Engineer: The target is a MerR HTH family regulatory protein from Actinomycetes: MKQRTRGRTVPTELAALAAGVSAATIRKWASRGRLTRYGSRNKAEYSLDELREILRENAARIAV

The starting binder is an antibody Fv: VH: QVQLQQSGPRLVRPSQTLSLTCAISGDSVSTIKRAWSWIRQSPSRGLEWLGRTVYVEIVFNDYAVSVKSRITVNPDTSRNQFTLQLNSVTPEDTALYYCARGLVKGGILVPGAFEYWGQGTLVTVSS VL: QSALTQPASVSGSPGQSITISCTGTSSNIGGNDYVNWYQQHPDKAPKVLLYEVSKRPSGVSSRFSGSKSGNTASLTISGLQAEDQADYHCSSRASLGGTVFGGGTKLTVL

Co-folded model of the target and the binder:
């Protein structure tokens, strides 16, 4: 697996806001390995760089 | 106090690009945990959320599926404003356009709730 | 055609309680608690009344209350007053992202 830079991370609610999806969708992406979960058991955080990559991939599918 | 002041043309011809600007006072477009949206209202479709930009350390945009192929929302930090561009307009894009800032409660942005609204710009798309 | 269904109009007399419904699907109202209500007087922008189903922003009267069951959210206005005569809109986050609105309800106060 290609090493991912942790970079800037944000809590679930901000990740959902950034991605324009529900918090449940953020957690689903993480559980399916599309998004890396950081932080403690009680405070999940997600990489902004990974979120932007997912959104770029999603936009490419819509454009086709 | 947060105020949103809209500007832009009121008449646009079909196939052209609709461009609107929302100037912000009392807040900053680059403030973390702020969401800046465009919403329109027409008699036939009521209120429609079109898209938004957020500054979560970097810019993230999200757009309604119905306009995603034609819309761009851009922040402009130097002028403290954000813009709407809607390409290839048709008469169905005739509406009252609002800019809005998301509701912030206890320092936390409430998804999909809009607390401050611009004055509205009625845009007619007609030849 | 709106993603959320509201009655086109409702009416009531001063002092009464009225309820406005907002029905969606499991992909919006049924799937999350980001359900909001707005009041809109003629020629004015909408004003948020409730967020997260039932929470009131500062300055909104406790006469406005909200609830949700399954795919239907409800706004209840108790102690109806003349100034409550307005259009009322509901909104919800959608599971694919973004925000969807109801078609609006015109409240007439007799």
């Amino acid at each position: 697996m290609k090493q991912r830079t942790r970079g800037r991370t944000v809590p679930t609610e901000l990740a959902a806001l950034a991605a324009g999806v529900s918090a449940a969708t953020i957690r689903k992406w993480a559980s399916r390995g599309r998004l890396t979960r950081y932080g403690s058991r009680n405070k999940a955080e997600y990489s902004l760089d990974e979120l932007r990559e997912i959104l770029r991939e999603n936009a490419a599918r819509i454009a086709v | 106090q947060v105020q949103l002041q809209q500007s832009g043309p009121r008449l646009v011809r079909p196939s052209q690009t609709l461009s609107l600007t929302c100037a912000i006072s009392g807040d900053s477009v680059s403030t973390i945990k702020r969401a800046w949206s465009w919403i329109r209202q027409s008699p036939s479709r009521g209120l429609e959320w079109l898209g938004r930009t957020v500054y979560v350390e970097i810019v993230f945009n999200d757009y309604a599926v119905s306009v995603k192929s034609r819309i761009t929302v851009n922040p402009d930090t130097s002028r403290n404003q954000f813009t709407l561009q809607l390409n290839s307009v048709t008469p169905e894009d005739t509406a009252l356009y609002y800019c809005a800032r998301g509701l912030v409660k206890g320092g936390i942005l409430v998804p999909g709730a809009f607390e401050y609204w611009g004055q509205g710009t009625l845009v007619t798309v007609s030849s | 055609q709106s993603a959320l269904t509201q009655p086109a109009s409702v009416s009531g007399s001063p002092g009464q309680s009225i309820t406005i419904s907002c029905t969606g699907t499991s992909s919006n109202i049924g799937g999350n608690d980001y359900v909001n209500w707005y009041q809109q007087h003629p020629d004015k922008a909408p004003k948020v009344l409730l967020y997260e189903v039932s929470k009131r922003p500062s300055g909104v009267s406790s006469r406005f209350s909200g609830s949700k069951s399954g795919n239907t959210a409800s706004l209840t206005i108790s102690g109806l007053q003349a100034e409550d005569q307005a259009d009322y809109h509901c909104s919800s986050r959608a599971s694919l992202g973004g925000t969807v609105f109801g078609g609006g309800t015109k409240l007439t106060v007799l």

Where do they meet?

Analyst: The heavy chain, mainly through CDR-H2, covers a helical patch of the target that includes Leu14, Leu17, Ala18, Leu48 and Arg52, and reaches Arg8 in a loop. CDR-L3 meets the loop around Val21. Binder residues carry H: or L: for the heavy or light chain, target residues have no prefix, and numbering is sequential along each chain. Every structure and outcome here is computed, and none is measured.

Engineer: Take H:K33L + H:F60W. H:Lys33 rests against Leu14, and H:Phe60 lies among Ala18, Leu48, Leu51, Arg52 and Leu55.

Analyst: This mutant scores below the parent, meaning the best design so far. It has no reliable predicted placement, so its contacts are unknown. Tryptophan may be too large for the phenylalanine's space, but either swap could be responsible.

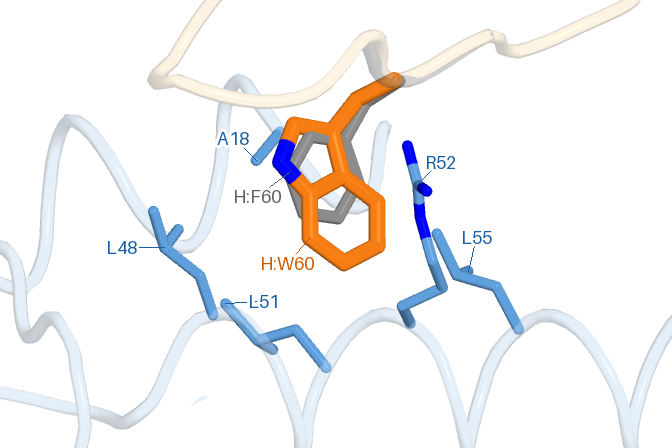
H:F60W is overlaid on the parent's pose, with the old side chain gray, the new one orange, and target Ala18, Leu48, Leu51, Arg52 and Leu55 blue. Dashes in these pictures mark polar contacts in a single prediction; only those that persist from model to model count as bonds in the text.

Engineer: What about H:R52F + H:E57W? H:Arg52 hydrogen-bonds to the backbone of Leu17 and Ala18. H:Glu57 touches Leu48 and meets Arg8 with a salt bridge and a backbone hydrogen bond.

Analyst: The pair scores below the parent, and its pose is uncertain. Phenylalanine cannot donate arginine's hydrogen bonds and tryptophan has no charge to offer Arg8, so lost polar anchoring is a plausible cause.

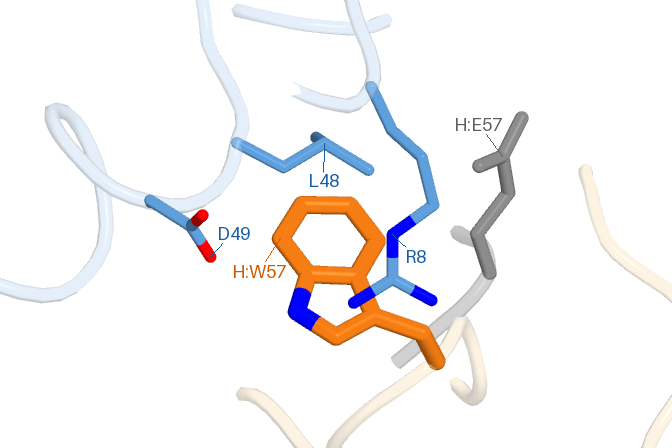
H:E57W is laid onto the parent's pose beside target Arg8, Leu48 and Asp49.

Engineer: In H:V56Y + L:R93F, the old valine contacts Ala18 and Leu48, and the old arginine hydrogen-bonds to the backbone of Val21. What happens?

Analyst: It scores below the parent, with no dependable model of the complex. One of the new rings may be too bulky for its position, and this mutant alone cannot say which.

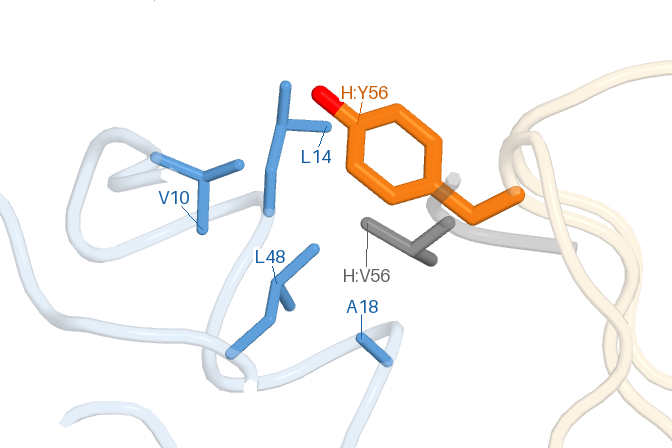
H:V56Y is shown with target Val10, Leu14, Ala18 and Leu48.

Engineer: Consider H:V54F + H:I58D. H:Val54 leans on Leu17, and H:Ile58 on Leu48 and Arg52.

Analyst: This one scores below the parent and has no trustworthy pose. Phenylalanine may crowd Leu17, or the short aspartate may give up packing without reaching a charged partner. The two effects cannot be separated.

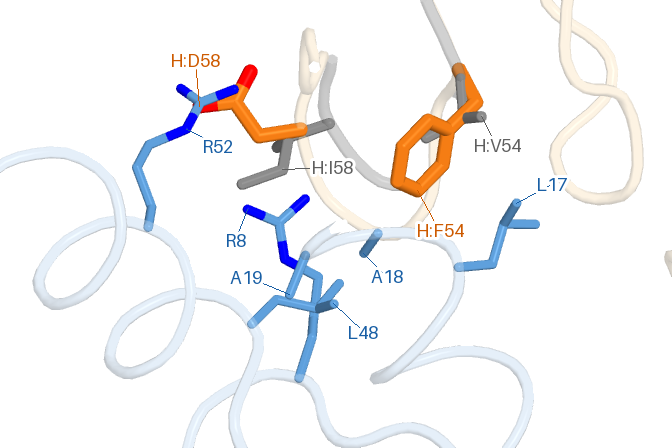
H:V54F + H:I58D is overlaid on the parent's pose with target Arg8, Leu17, Ala18, Ala19, Leu48 and Arg52.

Engineer: And H:V56Y by itself, replacing the valine against Ala18 and Leu48?

Analyst: That also scores below the parent, so the tyrosine is enough to do harm, and the effect of its earlier companion L:R93F stays open. The pose is again unresolved, but the likely reading is that a large ring does not fit where the compact valine sits.

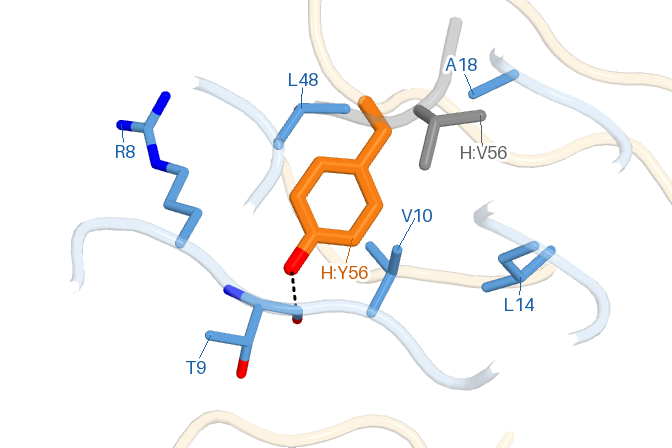
H:V56Y alone appears with target Arg8, Thr9, Val10, Leu14, Ala18 and Leu48.

Engineer: In H:F60I + L:G97L, the old phenylalanine touches Ala18, Leu48, Leu51, Arg52 and Leu55, while the glycine only grazes Gly20 and Val21. How does it compare?

Analyst: It scores below the parent, which is still the starting design, and its placement is uncertain. Isoleucine may fit the patch less well than the ring does, or leucine may find no room in the glycine's place.

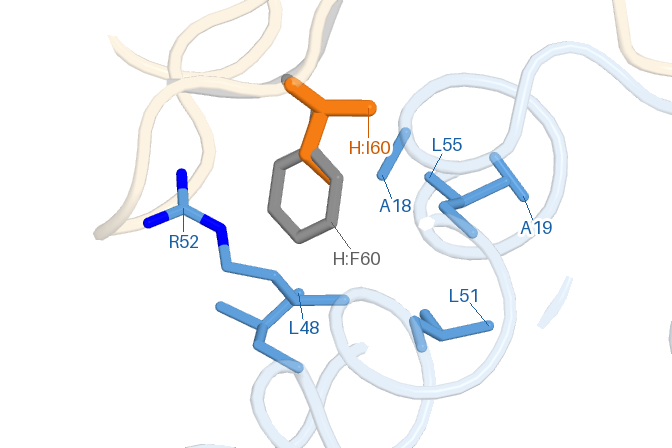
H:F60I is overlaid on the parent's pose with target Ala18, Ala19, Leu48, Leu51, Arg52 and Leu55.

Engineer: How does H:I58E fare, replacing the isoleucine that lies against Leu48 and Arg52?

Analyst: It scores above the parent and is carried forward. H:Glu58 still lies along Arg52 and now forms a salt bridge with it. Elsewhere, H:Val56 gains Leu14 and H:Phe60 loses Leu51. Glutamate probably suits this spot because its methylene groups preserve some packing while its carboxylate pairs with the arginine.

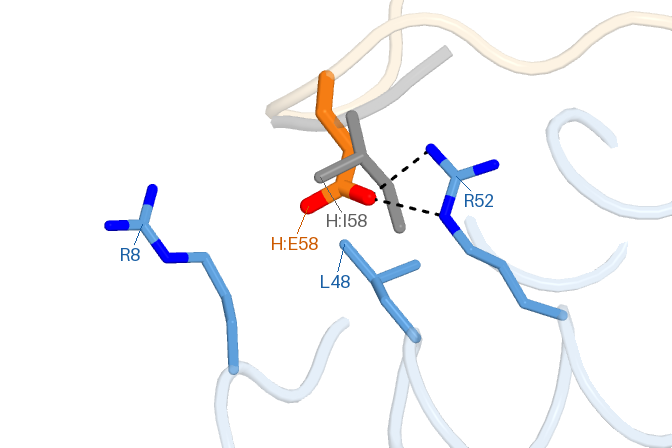
H:I58E is shown near target Arg8, Leu48 and Arg52.

Engineer: Consider H:V59W + L:R93F. The backbone of H:Val59 hydrogen-bonds to Arg52, and in this parent L:Arg93 bonds to the backbone of Gly20.

Analyst: This mutant scores above the parent, and both swaps stay. H:Trp59 keeps the same backbone bond. L:Phe93 settles against Val21 and Ser22, while nearby L:Ser95 gains backbone hydrogen bonds to Ser22 and Thr25. The new contacts suggest that the ring seats CDR-L3 better, though neither swap is tested alone.

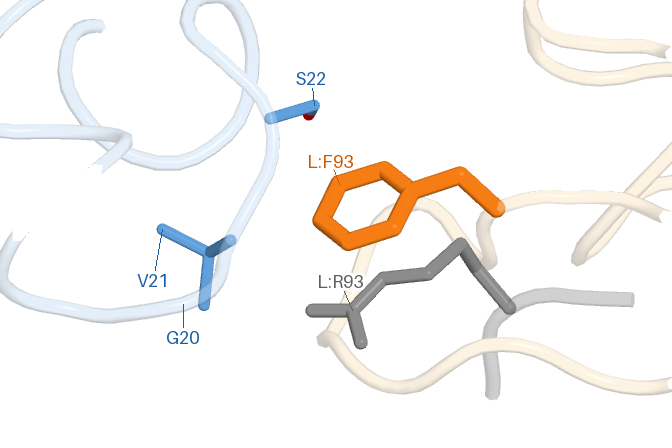
L:R93F is shown with target Gly20, Val21 and Ser22.

Engineer: What of H:R52P + H:F60M? H:Arg52 now bonds to the backbone of Leu17, and H:Phe60 contacts Ala18, Leu48 and the target's Arg52.

Analyst: It scores far below the parent, and no placement is convincing. Proline removes the hydrogen-bonding side chain and may distort the start of CDR-H2, while methionine trades a rigid ring for a flexible chain. Either could undermine the central contacts.

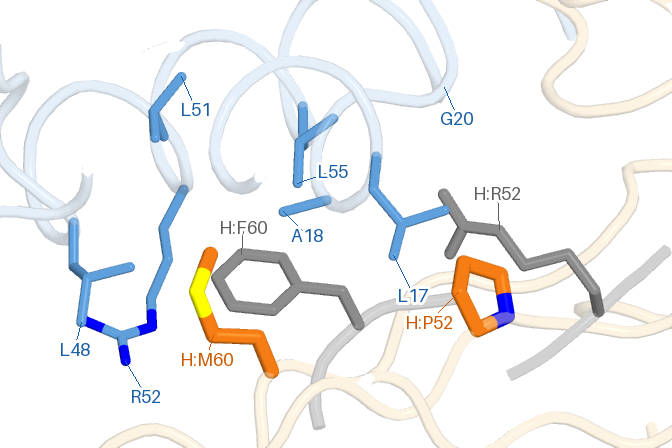
H:R52P + H:F60M appears with target Leu17, Ala18, Gly20, Leu48, Leu51, Arg52 and Leu55.

Engineer: In CDR-H3, H:Leu109 sits against Leu17. What does H:L109S do?

Analyst: It scores about level with the parent and is not kept. Serine only grazes Leu17, but H:Ile108 picks up Leu14. That may compensate, or the leucine may contribute little to begin with.

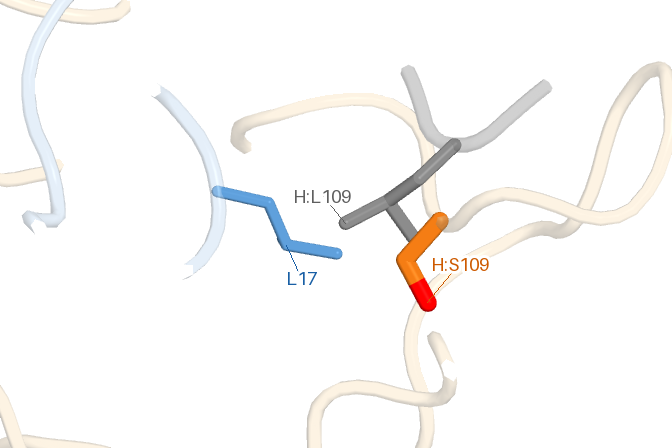
H:L109S is shown beside target Leu17.

Engineer: And H:V56I? The valine currently touches Leu14, Leu17 and Ala18.

Analyst: The mutant scores below the parent. Isoleucine reaches the same residues, yet H:Glu57 loses its packing against Arg8 and L:Ser95 loses a backbone hydrogen bond to Ser22. Even one extra carbon seems to shift the fit, which agrees with the tyrosine result.

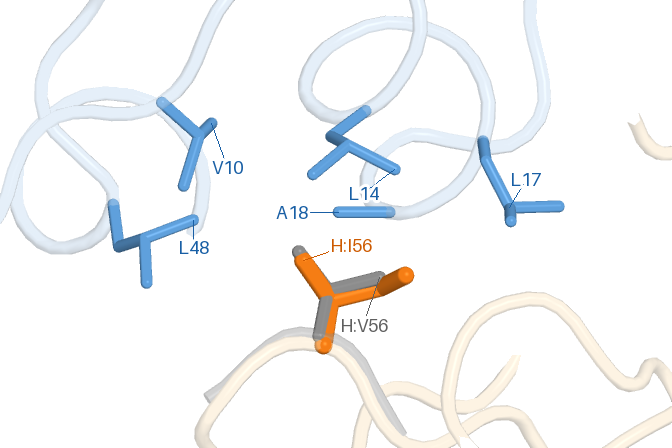
H:V56I is shown among target Val10, Leu14, Leu17, Ala18 and Leu48.

Engineer: Take L:F93V + L:S95N. The ring lies on Val21 and Ser22, and the serine's backbone bonds to Ser22 and Thr25.

Analyst: Together they score below the parent. L:Val93 makes no consistent target contact, and L:Asn95 merely brushes Thr25, with the backbone bonds gone. Valine may be too short to support the loop, or asparagine may displace it.

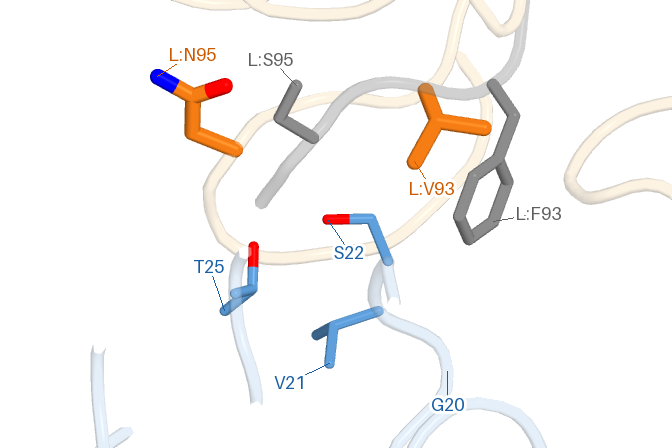
L:F93V + L:S95N appears with target Gly20, Val21, Ser22 and Thr25.

Engineer: How about H:V56A + L:G97A? H:Val56 contacts Leu14, Leu17 and Ala18, while L:Gly97 scarcely reaches Gly20 and Val21.

Analyst: That scores far below the parent, without a reliable pose. Alanine could leave a gap in the hydrophobic patch, and losing glycine could strain CDR-L3. Neither swap is isolated.

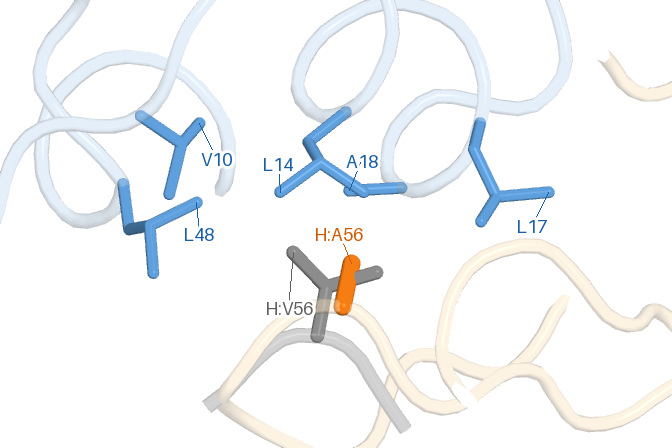
H:V56A is shown with target Val10, Leu14, Leu17, Ala18 and Leu48.

Engineer: H:L109P + L:S95D replaces the leucine on Leu17 and the serine whose backbone bonds to Ser22 and Thr25. What is the result?

Analyst: It scores above the parent, and both swaps are carried forward. H:Pro109 maintains contact with Leu17. L:Asp95 keeps the backbone bonds and adds packing and a side-chain hydrogen bond to Ser22. L:Tyr34 also reaches Ser22 as L:Phe93 leaves it. Aspartate is a good hydrogen-bond acceptor, which may explain the gain, although proline could contribute by stiffening CDR-H3.

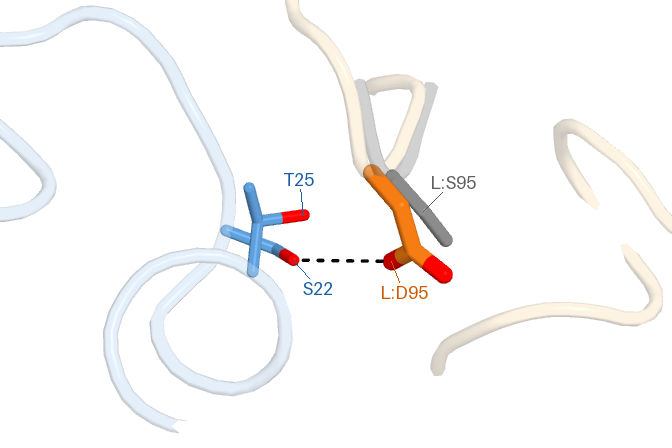
L:S95D is shown beside target Ser22 and Thr25.

Engineer: What does H:K33G do, removing the side chain that rests on Leu14?

Analyst: It scores about the same as the parent, which stays. Glycine only skims Leu14 and Leu17. H:Ile108 gains Glu13, H:Val56 loses Leu17, and L:Asp95 gains Val21 while rearranging its bonds to Ser22. The lysine's contact appears dispensable.

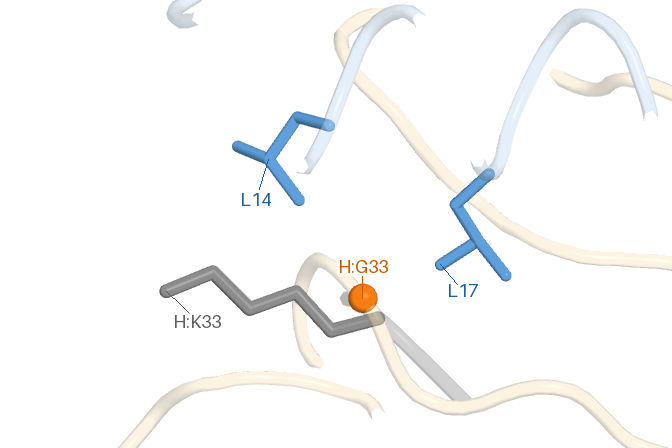
H:K33G is shown with target Leu14 and Leu17.

Engineer: And L:F93K + L:L96I? L:Phe93 now lies on Gly20 and Val21, and L:Leu96 has only glancing contact with Gly20, Val21 and Thr25.

Analyst: This pair scores below the parent. L:Lys93 hydrogen-bonds to the backbone of Gly20, and L:Ile96 just brushes Ile62. L:Asp95 loses its backbone-to-backbone bond with Ser22, L:Tyr34 leaves Ser22, and H:Glu58 loses packing against Arg52. A polar bond seems a poor substitute for the ring, though the isoleucine may share the blame.

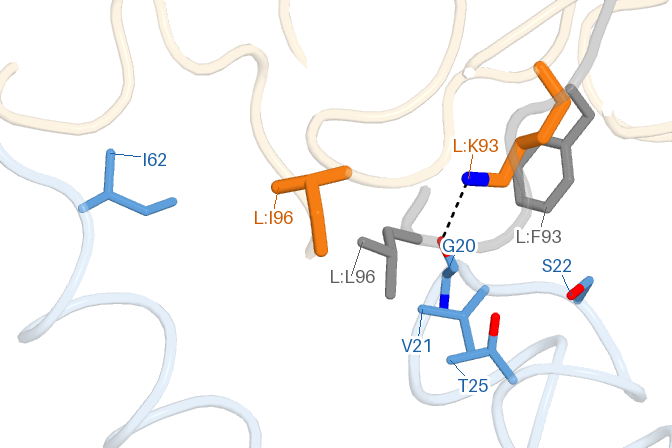
L:F93K + L:L96I appears with target Gly20, Val21, Ser22, Thr25 and Ile62.

Engineer: What if L:F93Q alone replaces that ring on Gly20 and Val21?

Analyst: It scores below the parent. Glutamine hardly reaches Val21, and L:Asp95 loses its hydrogen bonds to Ser22. This single swap supports the idea that the ring holds the loop where its neighbor can bond.

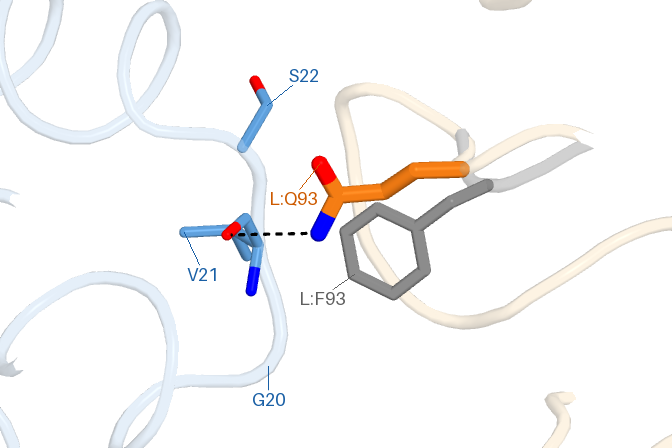
L:F93Q is shown with target Gly20, Val21 and Ser22.

Engineer: Consider H:E58I + L:D95S. H:Glu58 touches Leu48 and bridges to Arg52, though it sits near the like-charged Asp49. L:Asp95 bonds to Ser22 and Thr25.

Analyst: Restoring these starting residues scores below the parent. Isoleucine contacts Leu48 and Arg52 without the salt bridge. Serine retains backbone bonds to Ser22 and Thr25 but lacks aspartate's further contacts with Ser22. H:Val56 also loses Leu14, and L:Tyr34 loses Ser22. The missing carboxylate interactions probably account for the drop.

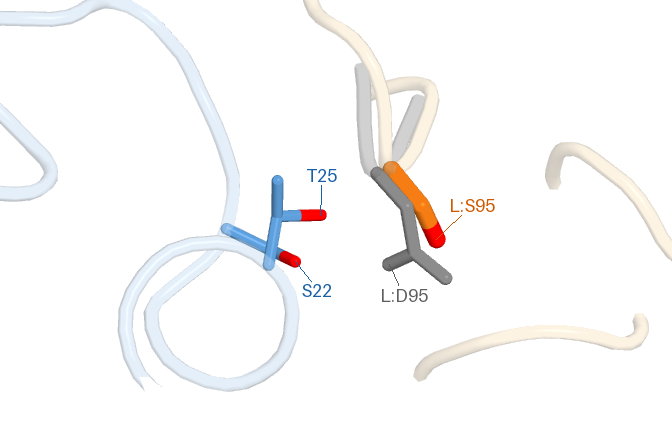
L:D95S is shown beside target Ser22 and Thr25.

Engineer: Which design is best overall?

Analyst: The one carrying H:I58E + H:V59W + H:L109P + L:R93F + L:S95D. It scores far above the start, and its interface is predicted with confidence. Its sequence is: VH: QVQLQQSGPRLVRPSQTLSLTCAISGDSVSTIKRAWSWIRQSPSRGLEWLGRTVYVEEWFNDYAVSVKSRITVNPDTSRNQFTLQLNSVTPEDTALYYCARGLVKGGIPVPGAFEYWGQGTLVTVSS VL: QSALTQPASVSGSPGQSITISCTGTSSNIGGNDYVNWYQQHPDKAPKVLLYEVSKRPSGVSSRFSGSKSGNTASLTISGLQAEDQADYHCSSFADLGGTVFGGGTKLTVL

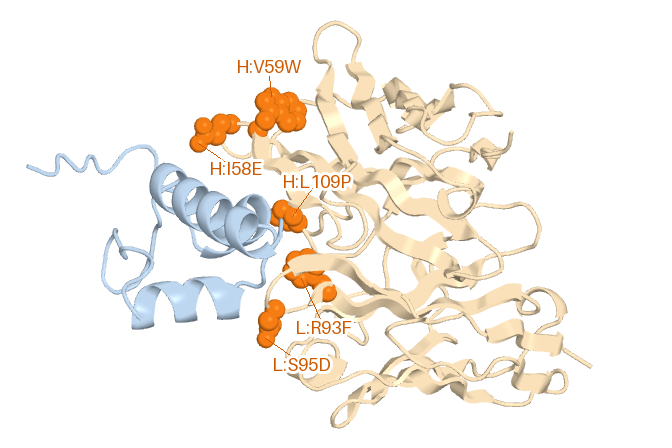
The whole complex shows the target in pale blue and the binder in pale orange, with side chains that differ from the start as orange spheres.

Engineer: So what does this target want from a binder?

Analyst: The predictions favor closely fitted hydrophobic side chains on the helical patch: H:Val56 against Val10, Leu14, Leu17 and Ala18, H:Val54 against Leu17, and H:Phe60 against Ala18, Leu48 and Arg52. Around them, they favor H:Glu57 pairing with Arg8, H:Glu58 pairing with the target's Arg52, and H:Arg52 bonding to the backbone of Leu17. On the light chain, they favor a ring at L:93 over Gly20 and Val21, and aspartate at L:95 beside Ser22 and Thr25.

Single swaps support the preferences at H:56, H:58 and L:93, while the others rest on paired swaps and modelled contacts. H:33 and H:109 appear tolerant. The changes to avoid are extra bulk at H:56 and polar replacements for L:Phe93, and, less certainly, shrinking H:Val56 or replacing H:Arg52, H:Phe60 or L:Gly97.